The target is a carboxypeptidase regulatory-like domain-containing protein from a Planctomycetaceae bacterium.

Target sequence: MLTLLHFLFVFGCGIRVGEVSGTVTIHGEPAPEGLRVMFQSKDSDAETIFANTGVGGRYQLIHRSGKKGIEPGTYLVSIDFWGEGAFLPPELAKVEIPKKYRDGNSSLTCTVPSGGTVFDIAIE

Starting antibody Fv, numbered sequentially along each chain: VH: EVQLQQPGPVLVKPGASVRMSCKASGYISSISYDNWVKQSHGKSLEWIGIIDPRSGYTKYNQKFKGKATLTVDTSSSTAYMELNSLTSEDSAVYYCTRDVLPEGYPDGEDYWGQGTSVTVSS VL: DVVLTQTPLSLPVNIGDQASISCKSTKSLRRSKNFYNLDWYLQKPGQSPQLLIYLASFRASGVPDRFSGSGSGTDFTLKISRVEAEDLGVYYCFQTRSPYTFGSGTKLEIK

Predicted starting complex, target first:
Amino acid sequence: MLTLLHFLFVFGCGIRVGEVSGTVTIHGEPAPEGLRVMFQSKDSDAETIFANTGVGGRYQLIHRSGKKGIEPGTYLVSIDFWGEGAFLPPELAKVEIPKKYRDGNSSLTCTVPSGGTVFDIAIE
Amino acid sequence: EVQLQQPGPVLVKPGASVRMSCKASGYISSISYDNWVKQSHGKSLEWIGIIDPRSGYTKYNQKFKGKATLTVDTSSSTAYMELNSLTSEDSAVYYCTRDVLPEGYPDGEDYWGQGTSVTVSS
Amino acid sequence: DVVLTQTPLSLPVNIGDQASISCKSTKSLRRSKNFYNLDWYLQKPGQSPQLLIYLASFRASGVPDRFSGSGSGTDFTLKISRVEAEDLGVYYCFQTRSPYTFGSGTKLEIK
Repeated sequence: MLTLLHFLFVFGCGIRVGEVSGTVTIHGEPAPEGLRVMFQSKDSDAETIFANTGVGGRYQLIHRSGKKGIEPGTYLVSIDFWGEGAFLPPELAKVEIPKKYRDGNSSLTCTVPSGGTVFDIAIE
Repeated sequence: EVQLQQPGPVLVKPGASVRMSCKASGYISSISYDNWVKQSHGKSLEWIGIIDPRSGYTKYNQKFKGKATLTVDTSSSTAYMELNSLTSEDSAVYYCTRDVLPEGYPDGEDYWGQGTSVTVSS
Repeated sequence: DVVLTQTPLSLPVNIGDQASISCKSTKSLRRSKNFYNLDWYLQKPGQSPQLLIYLASFRASGVPDRFSGSGSGTDFTLKISRVEAEDLGVYYCFQTRSPYTFGSGTKLEIK
């Protein structure tokens, strides 16, 4: 059984992930749906993963392989918005995110263990 | 299961208008956007416009402003597109498509209708 | 308007081959430091288009990992590591920097 598991580990070797979820709030209120959260790996693999907020400002990360979560490690966390030219309904167009939370400026850090974590983001 | 139902083929005369529907079934709980796409025979896809079904807010490709009008009926989960002043250049398959933004990995799921074939012929 | 130029227009392959499709944009599609407004669609014969890749490199739900997207700025590539029969059809790149536009298409077909 253990030997078979070792062979399955070799043949079915997918990316090991820790599940990450959380809630984004803006001034204590849930963020609107469609606000984009980004996790950029600080490790040498240079992987970036993102998710949109859903109902109640909730988000969860999905690895590029389709697995729920991201590789364990340390990540720089930022908020991104659809950028120039994107369709923005009025409720999203009104959202202002301070530069210190945006892609390229953020100092938020999340360490993801193999067992996963919850990482809430409070925008003030 | 999410499905987008579009009507079957229509034949119309030049100068007329056509209004086609796109009825969604199977979900309501997520923010979503309806897009409309034109595909002329043997040609690439052209984006017509987008509508937020909750607010009715729209944005159009400039090429289709004045040609296409997008609306929604939220009570029936149905989006509509009207094409006016039809010419032979409007003969095409018209798709509706919906981007669903669920919690988590939202841009990874979209749904397409089977398309409505419009033929403009005298 | 942003013009997307795909190459090749026709790509004959054998089952099991690698395939690579290029999409070049007349404008940068950079949304932010790390994101690009470029999607890939597959339209199989007689079917509606289906999303494969979004934001240049993220696979849509249920898309096999033999599909990968890459690129930045104005130059983007879709790769299929091992072509299967179900992969045959026309591939379109699509940019979401308004007004949205599709590429001209690349037909992946059996030699």

Nothing here is measured in a lab: every structure and every outcome is a computed prediction.

## Trial 1: CDR-L1 and CDR-L3

With light-chain F35K and Y100R, predicted affinity falls sharply against the parent (the best design so far), which stays in place. Light-chain F35 rests on target M38 and F50, while light-chain Y100 grazes target G85 to F87. The variant cannot be placed reliably, but positive charges plausibly suit these nonpolar surfaces poorly.

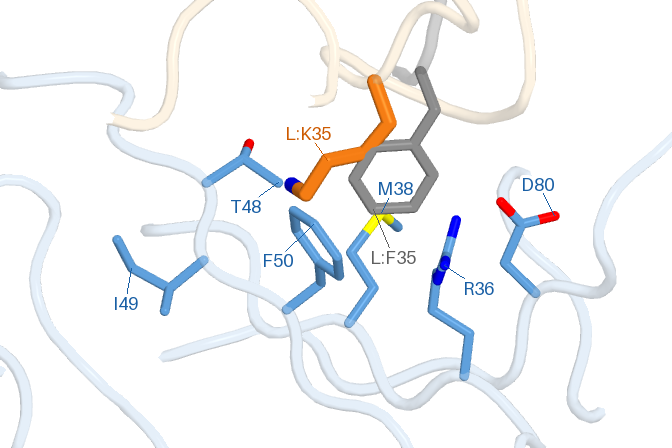
Light-chain F35K overlaid on the parent's pose near target M38 and F50, with the old side chain gray, the new one orange and target residues blue. Each close-up shows one of several predicted models, with close polar atoms joined by dashes; the text counts only contacts that most of the models share.

## Trial 2: CDR-H2 and CDR-H3

Per the model, heavy-chain I50W with P102Y probably impairs recognition severely, so both are dropped. Heavy-chain I50 sits against target F87, and heavy-chain P102 brushes target N52. Larger rings might crowd the site, though no dependable pose emerges to check.

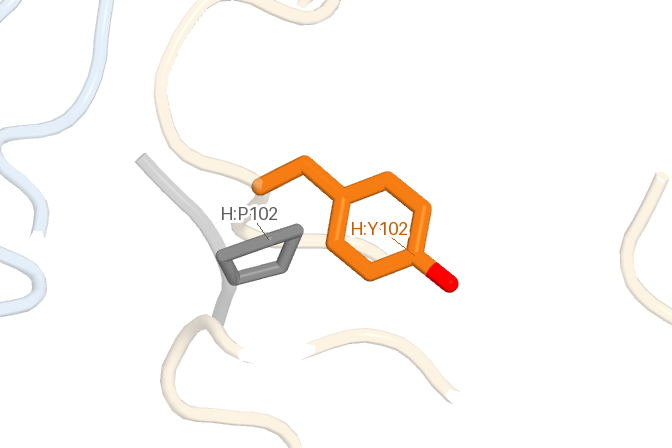
Heavy-chain P102Y, with no target residue close enough to draw.

## Trial 3: CDR-H2 and CDR-L3

Heavy-chain Y57N and light-chain S98G appear to weaken modeled binding, and neither is kept. The tyrosine lies across target F87, P89 and P90, a nonpolar patch that the smaller, polar asparagine hardly reaches. Light-chain S98 has a backbone hydrogen bond to target G85, which glycine loses. Either loss could matter.

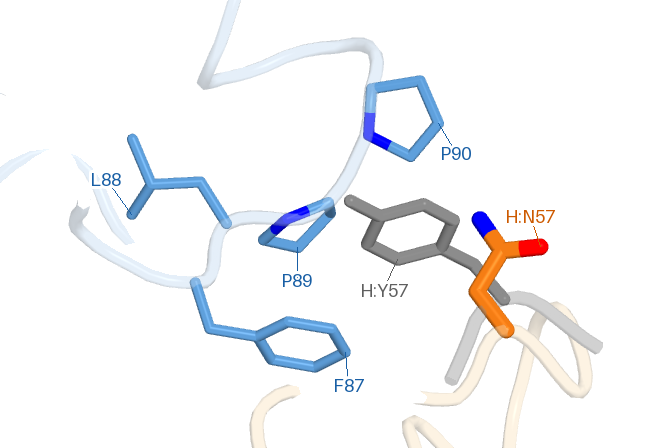
Heavy-chain Y57N beside target F87, L88, P89 and P90.

## Trial 4: CDR-H2 and CDR-L2

Heavy-chain T58I with light-chain F58Y is likely a wash for predicted binding, so the parent stands. Neither heavy-chain residue holds a steady contact. The light-chain ring stays on target F50 and trades contact with target R64 for packing and a hydrogen bond at T48. An extra hydrogen bond need not bring a net gain.

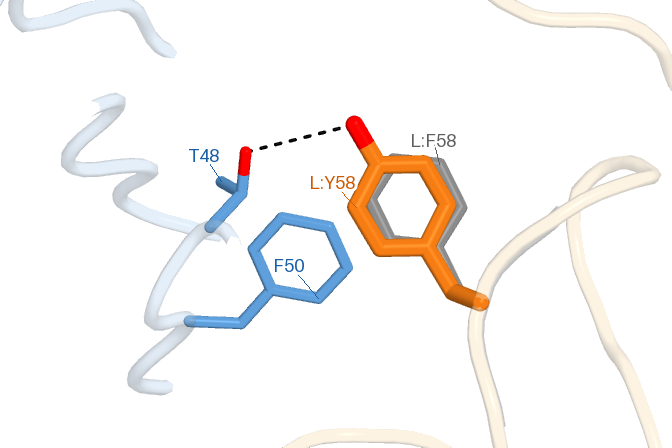
Light-chain F58Y near target T48 and F50, with the old binder overlaid on the new pose.

## Trial 5: CDR-H1

Computed against the parent, heavy-chain S30T with I31R is positive for binding, and the variant becomes the new parent. Heavy-chain I31 leans on target E33, whereas arginine forms a salt bridge with target E91. Heavy-chain position 30 goes from grazing E33 to no steady contact. A positive charge in this acidic neighborhood is the likelier explanation, although neither replacement is tested alone.

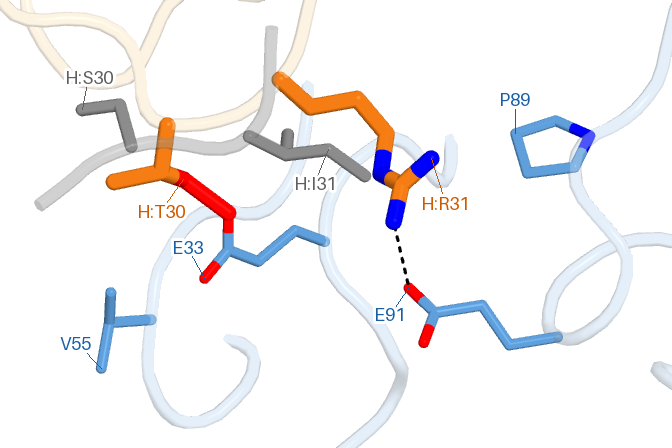
Heavy-chain I31R and S30T near target E33, P89 and E91.

## Trial 6: CDR-H2 and CDR-L2

With heavy-chain I51F and light-chain L55Y, predicted affinity drops steeply, and the pair is discarded. In the parent, heavy-chain I51 only skims target F87, while light-chain L55 presses on target F50. Added bulk may be the problem, but the variant's pose is too uncertain to say.

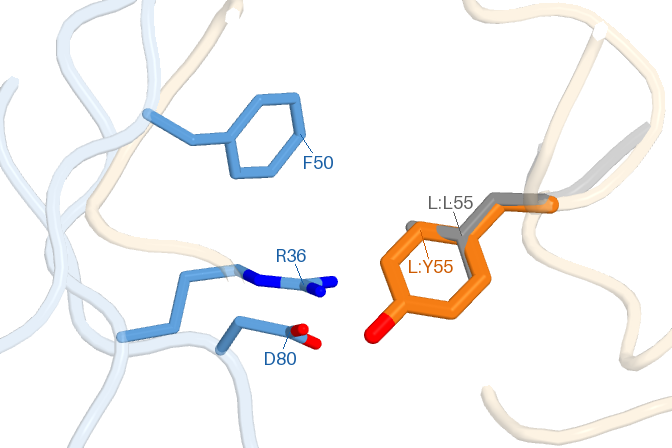
Light-chain L55Y overlaid on the parent's pose near target R36, F50 and D80.

## Trial 7: CDR-L1

Per the model, light-chain N34R with F35L probably enhances recognition greatly, and both carry forward. Light-chain N34 has no steady contact, but arginine hydrogen-bonds to target Q40 and pairs with target D103 through a salt bridge and a backbone hydrogen bond. Light-chain F35 touches target M38 and D103, while leucine settles against M38, F50 and D80.

The pose shifts, bringing light-chain S32 and K33 onto target D103 and breaking the salt bridge from light-chain R97 to target E84. The loop seems to gain both a polar anchor and a better nonpolar fit.

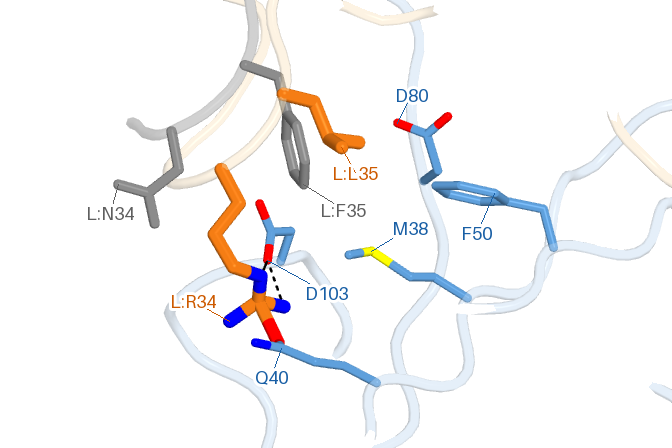
Light-chain N34R and F35L among target M38, Q40, F50, D80 and D103.

## Trial 8: CDR-H2 and CDR-L1

Heavy-chain Y57W and light-chain R31V appear to impair modeled binding badly, and neither stays. Tryptophan keeps the tyrosine's contacts with target L88 to P90 but loses F87. As the pose shifts, heavy-chain Y33 and D52 also leave that target ring, though other residues reach it. Valine gives up the arginine's salt bridge to target D80 and most of its contact with W82, while removing a like charge near target R36.

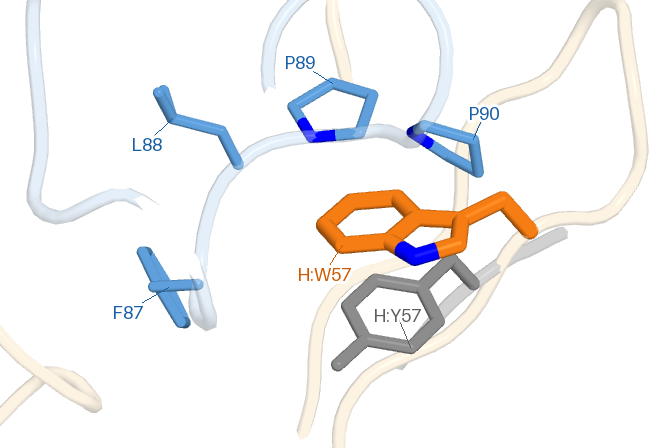
Heavy-chain Y57W beside target F87, L88, P89 and P90.

## Trial 9: CDR-H3 and CDR-L3

Heavy-chain D107K with light-chain R97Q is likely a setback for predicted binding, so the parent is retained. Heavy-chain D107 lies against target F50, whereas lysine just brushes target R36 and N52. Putting a positive charge near that arginine is plausibly unfavorable. Light-chain position 97 only grazes the target around E84, before and after.

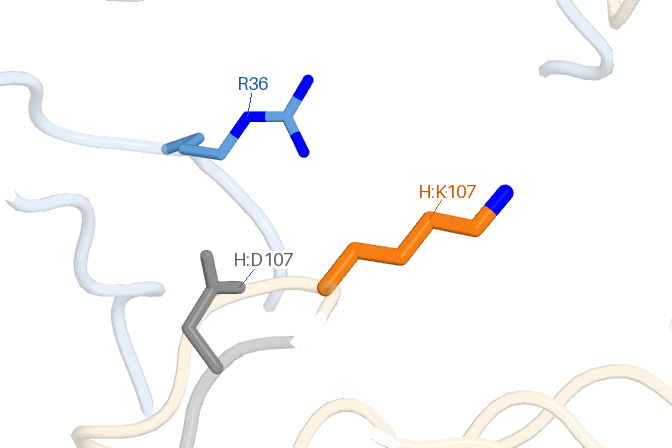
Heavy-chain D107K near target R36, with the old binder overlaid on the new pose.

## Trial 10: CDR-H2 and CDR-L1

Computed against the parent, heavy-chain Y57V with light-chain L35Y is strongly negative for binding and goes no further. Valine reaches target F87 and P90 but misses L88 and P89. The new light-chain tyrosine keeps target M38 and trades F50 and D80 for D103. The pose shifts too, and thinner packing at either site could be responsible.

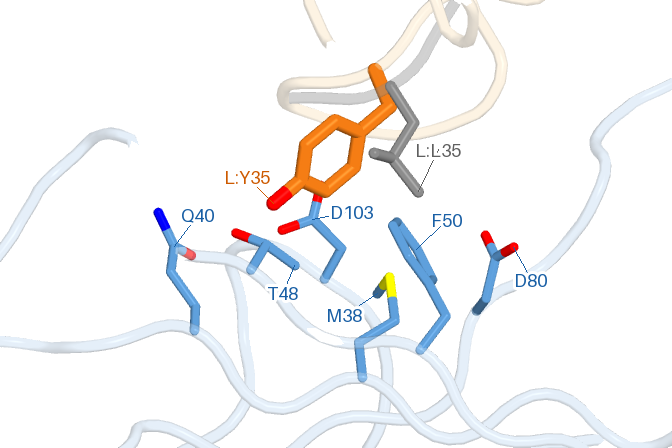
Light-chain L35Y near target M38, F50, D80 and D103.

## Trial 11: CDR-H1 and CDR-H2

With heavy-chain R31G and R54P, predicted affinity decreases sharply, and the parent stays. The arginines form salt bridges with target E91 and E33, respectively, which neither glycine nor proline can make. Heavy-chain E103 also loses its bridge to target R58. Charge pairing seems valuable here, although both replacements could also alter loop shape.

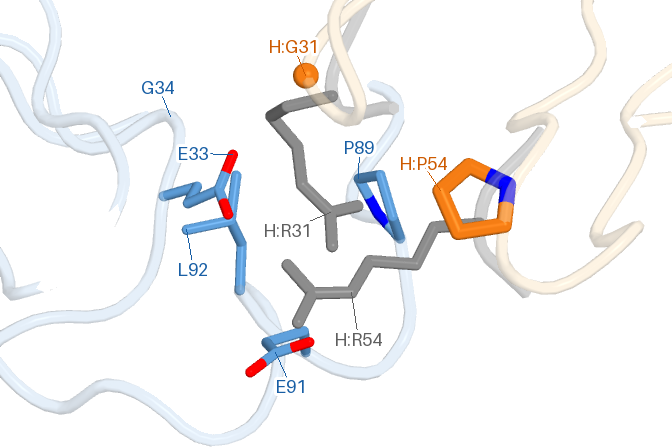
Heavy-chain R31G and R54P near target E33 and E91.

## Trial 12: CDR-H3 and CDR-L1

Per the model, heavy-chain D107P with light-chain L35F probably does serious harm to recognition, so neither is adopted. Proline loses the aspartate's contact with target F50, and heavy-chain E103 lets go of target R58 and Y59. The restored light-chain phenylalanine keeps target M38 but misses F50 and D80. This fits a preference for leucine, though proline could also be distorting CDR-H3.

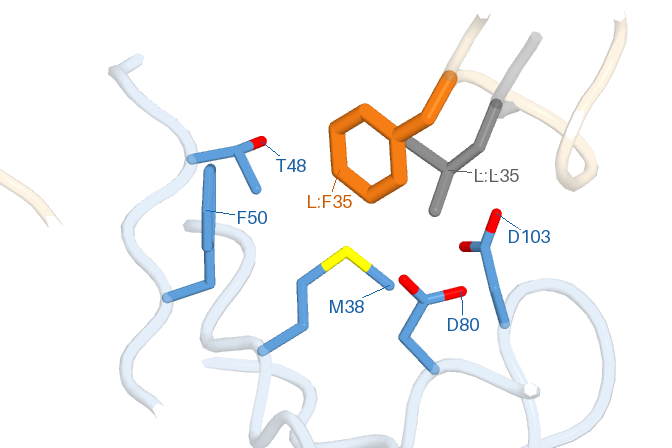
Light-chain L35F near target M38, F50 and D80.

## Trial 13: CDR-H3 and CDR-L3

Heavy-chain P102E and light-chain Y100F appear to enhance modeled binding, making this the new parent. Heavy-chain position 102 merely skims target N52 either way. Light-chain Y100 grazes target F87, but phenylalanine nestles against target W82 and A86. Heavy-chain I50 also reaches W82, and light-chain S61 and G62 gain hydrogen bonds to the backbone of target R64. Shedding the hydroxyl may let the ring sit better among nonpolar groups, though its effect is not isolated.

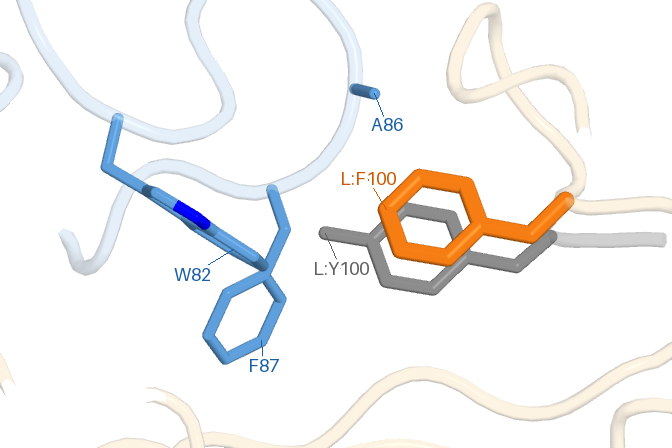
Light-chain Y100F beside target W82, A86 and F87.

## Trial 14: CDR-H1 and CDR-H3

Heavy-chain Y33W with G104K is likely a major setback for predicted binding, and the pair is set aside. Heavy-chain Y33 fits against target W82, F87 and P89, while heavy-chain G104 brushes target Q60 and I62. Either position may lack room for more bulk, but there is no trustworthy pose to inspect.

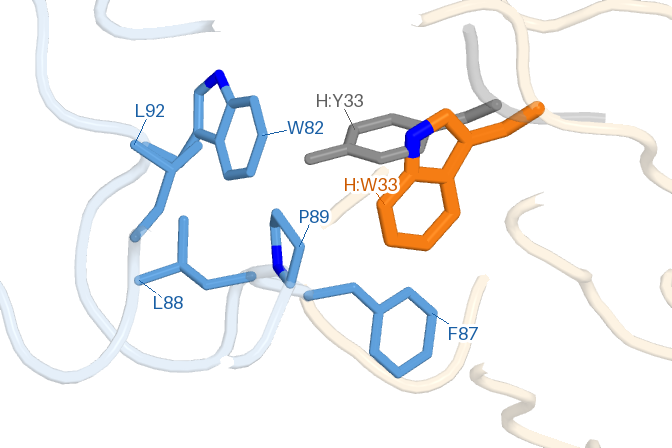
Heavy-chain Y33W near target W82, F87 and P89.

## Trial 15: CDR-H3 and CDR-L1

Computed against the parent, heavy-chain D99V with light-chain R34H is flat for binding, and the parent is kept. Valine touches target W82 just as aspartate does. Histidine preserves the arginine's packing and hydrogen bonds at target Q40 and D103, adding another bond to D103. Arginine shows no salt bridge here in this parent, so hydrogen bonding may matter more than charge.

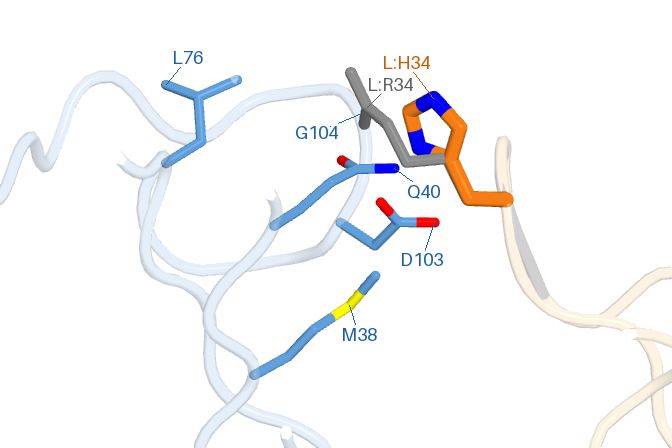
Light-chain R34H near target Q40 and D103.

## Trial 16: CDR-H3 and CDR-L1

With heavy-chain D99Y and light-chain R31V, predicted affinity is roughly maintained, so the parent remains. Tyrosine also keeps the contact with target W82. Valine loses the arginine's salt bridge to target D80 and hydrogen bond to the F81 backbone, but touches target E84 and removes the like charge near R36. Tolerance of R31V here points toward heavy-chain Y57W as the trouble in trial 8, though the parents and accompanying replacements differ.

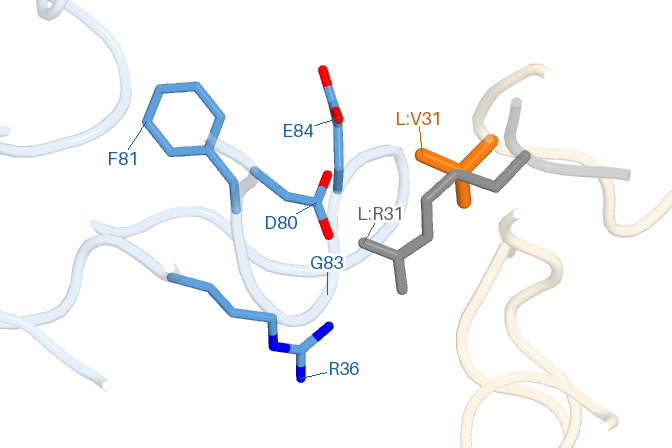
Light-chain R31V near target R36, D80, F81 and E84.

## What the predictions favor

The best design comes from trial 13 and is predicted to bind far better than the start. It carries heavy-chain S30T, I31R and P102E, plus light-chain N34R, F35L and Y100F.

Final sequence: VH: EVQLQQPGPVLVKPGASVRMSCKASGYISTRSYDNWVKQSHGKSLEWIGIIDPRSGYTKYNQKFKGKATLTVDTSSSTAYMELNSLTSEDSAVYYCTRDVLEEGYPDGEDYWGQGTSVTVSS VL: DVVLTQTPLSLPVNIGDQASISCKSTKSLRRSKRLYNLDWYLQKPGQSPQLLIYLASFRASGVPDRFSGSGSGTDFTLKISRVEAEDLGVYYCFQTRSPFTFGSGTKLEIK

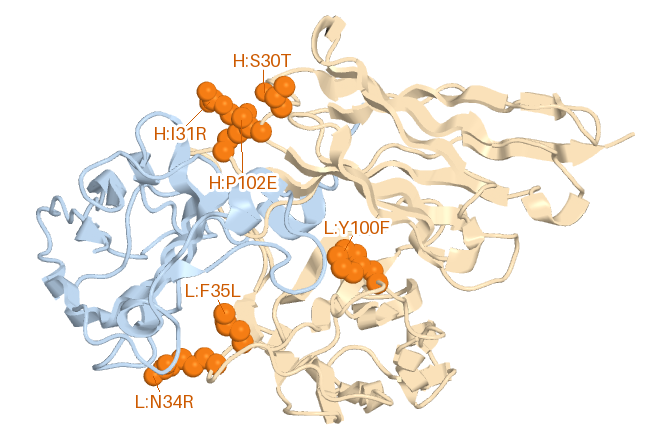
The final complex, with the target pale blue, the binder pale orange and side chains that differ from the start as orange spheres.

The predictions favor close nonpolar packing on two target surfaces. The patch from W82 to P90 takes heavy-chain Y33, I50 and Y57 and light-chain F100. The surface around target M38 and F50 takes leucines at light-chain 35 and 55, plus phenylalanine or tyrosine at light-chain 58.

Around these patches, they favor a hydrogen-bonding arginine or histidine at light-chain 34, facing target Q40 and D103. Acidic heavy-chain E103 and D107 complement target R58 and R36. Arginines at heavy-chain 31 and 54 suit the area near target E91 and E33, although only heavy-chain R54 holds a steady salt bridge in the final model.

Heavy-chain 99 and light-chain 31 look more forgiving. The replacements to avoid, all judged in pairs, put tryptophan at heavy-chain 33, 50 or 57, shrink heavy-chain Y57, remove the acid at heavy-chain 107, strip the arginines from heavy-chain 31 and 54, or swap either light-chain leucine for an aromatic ring.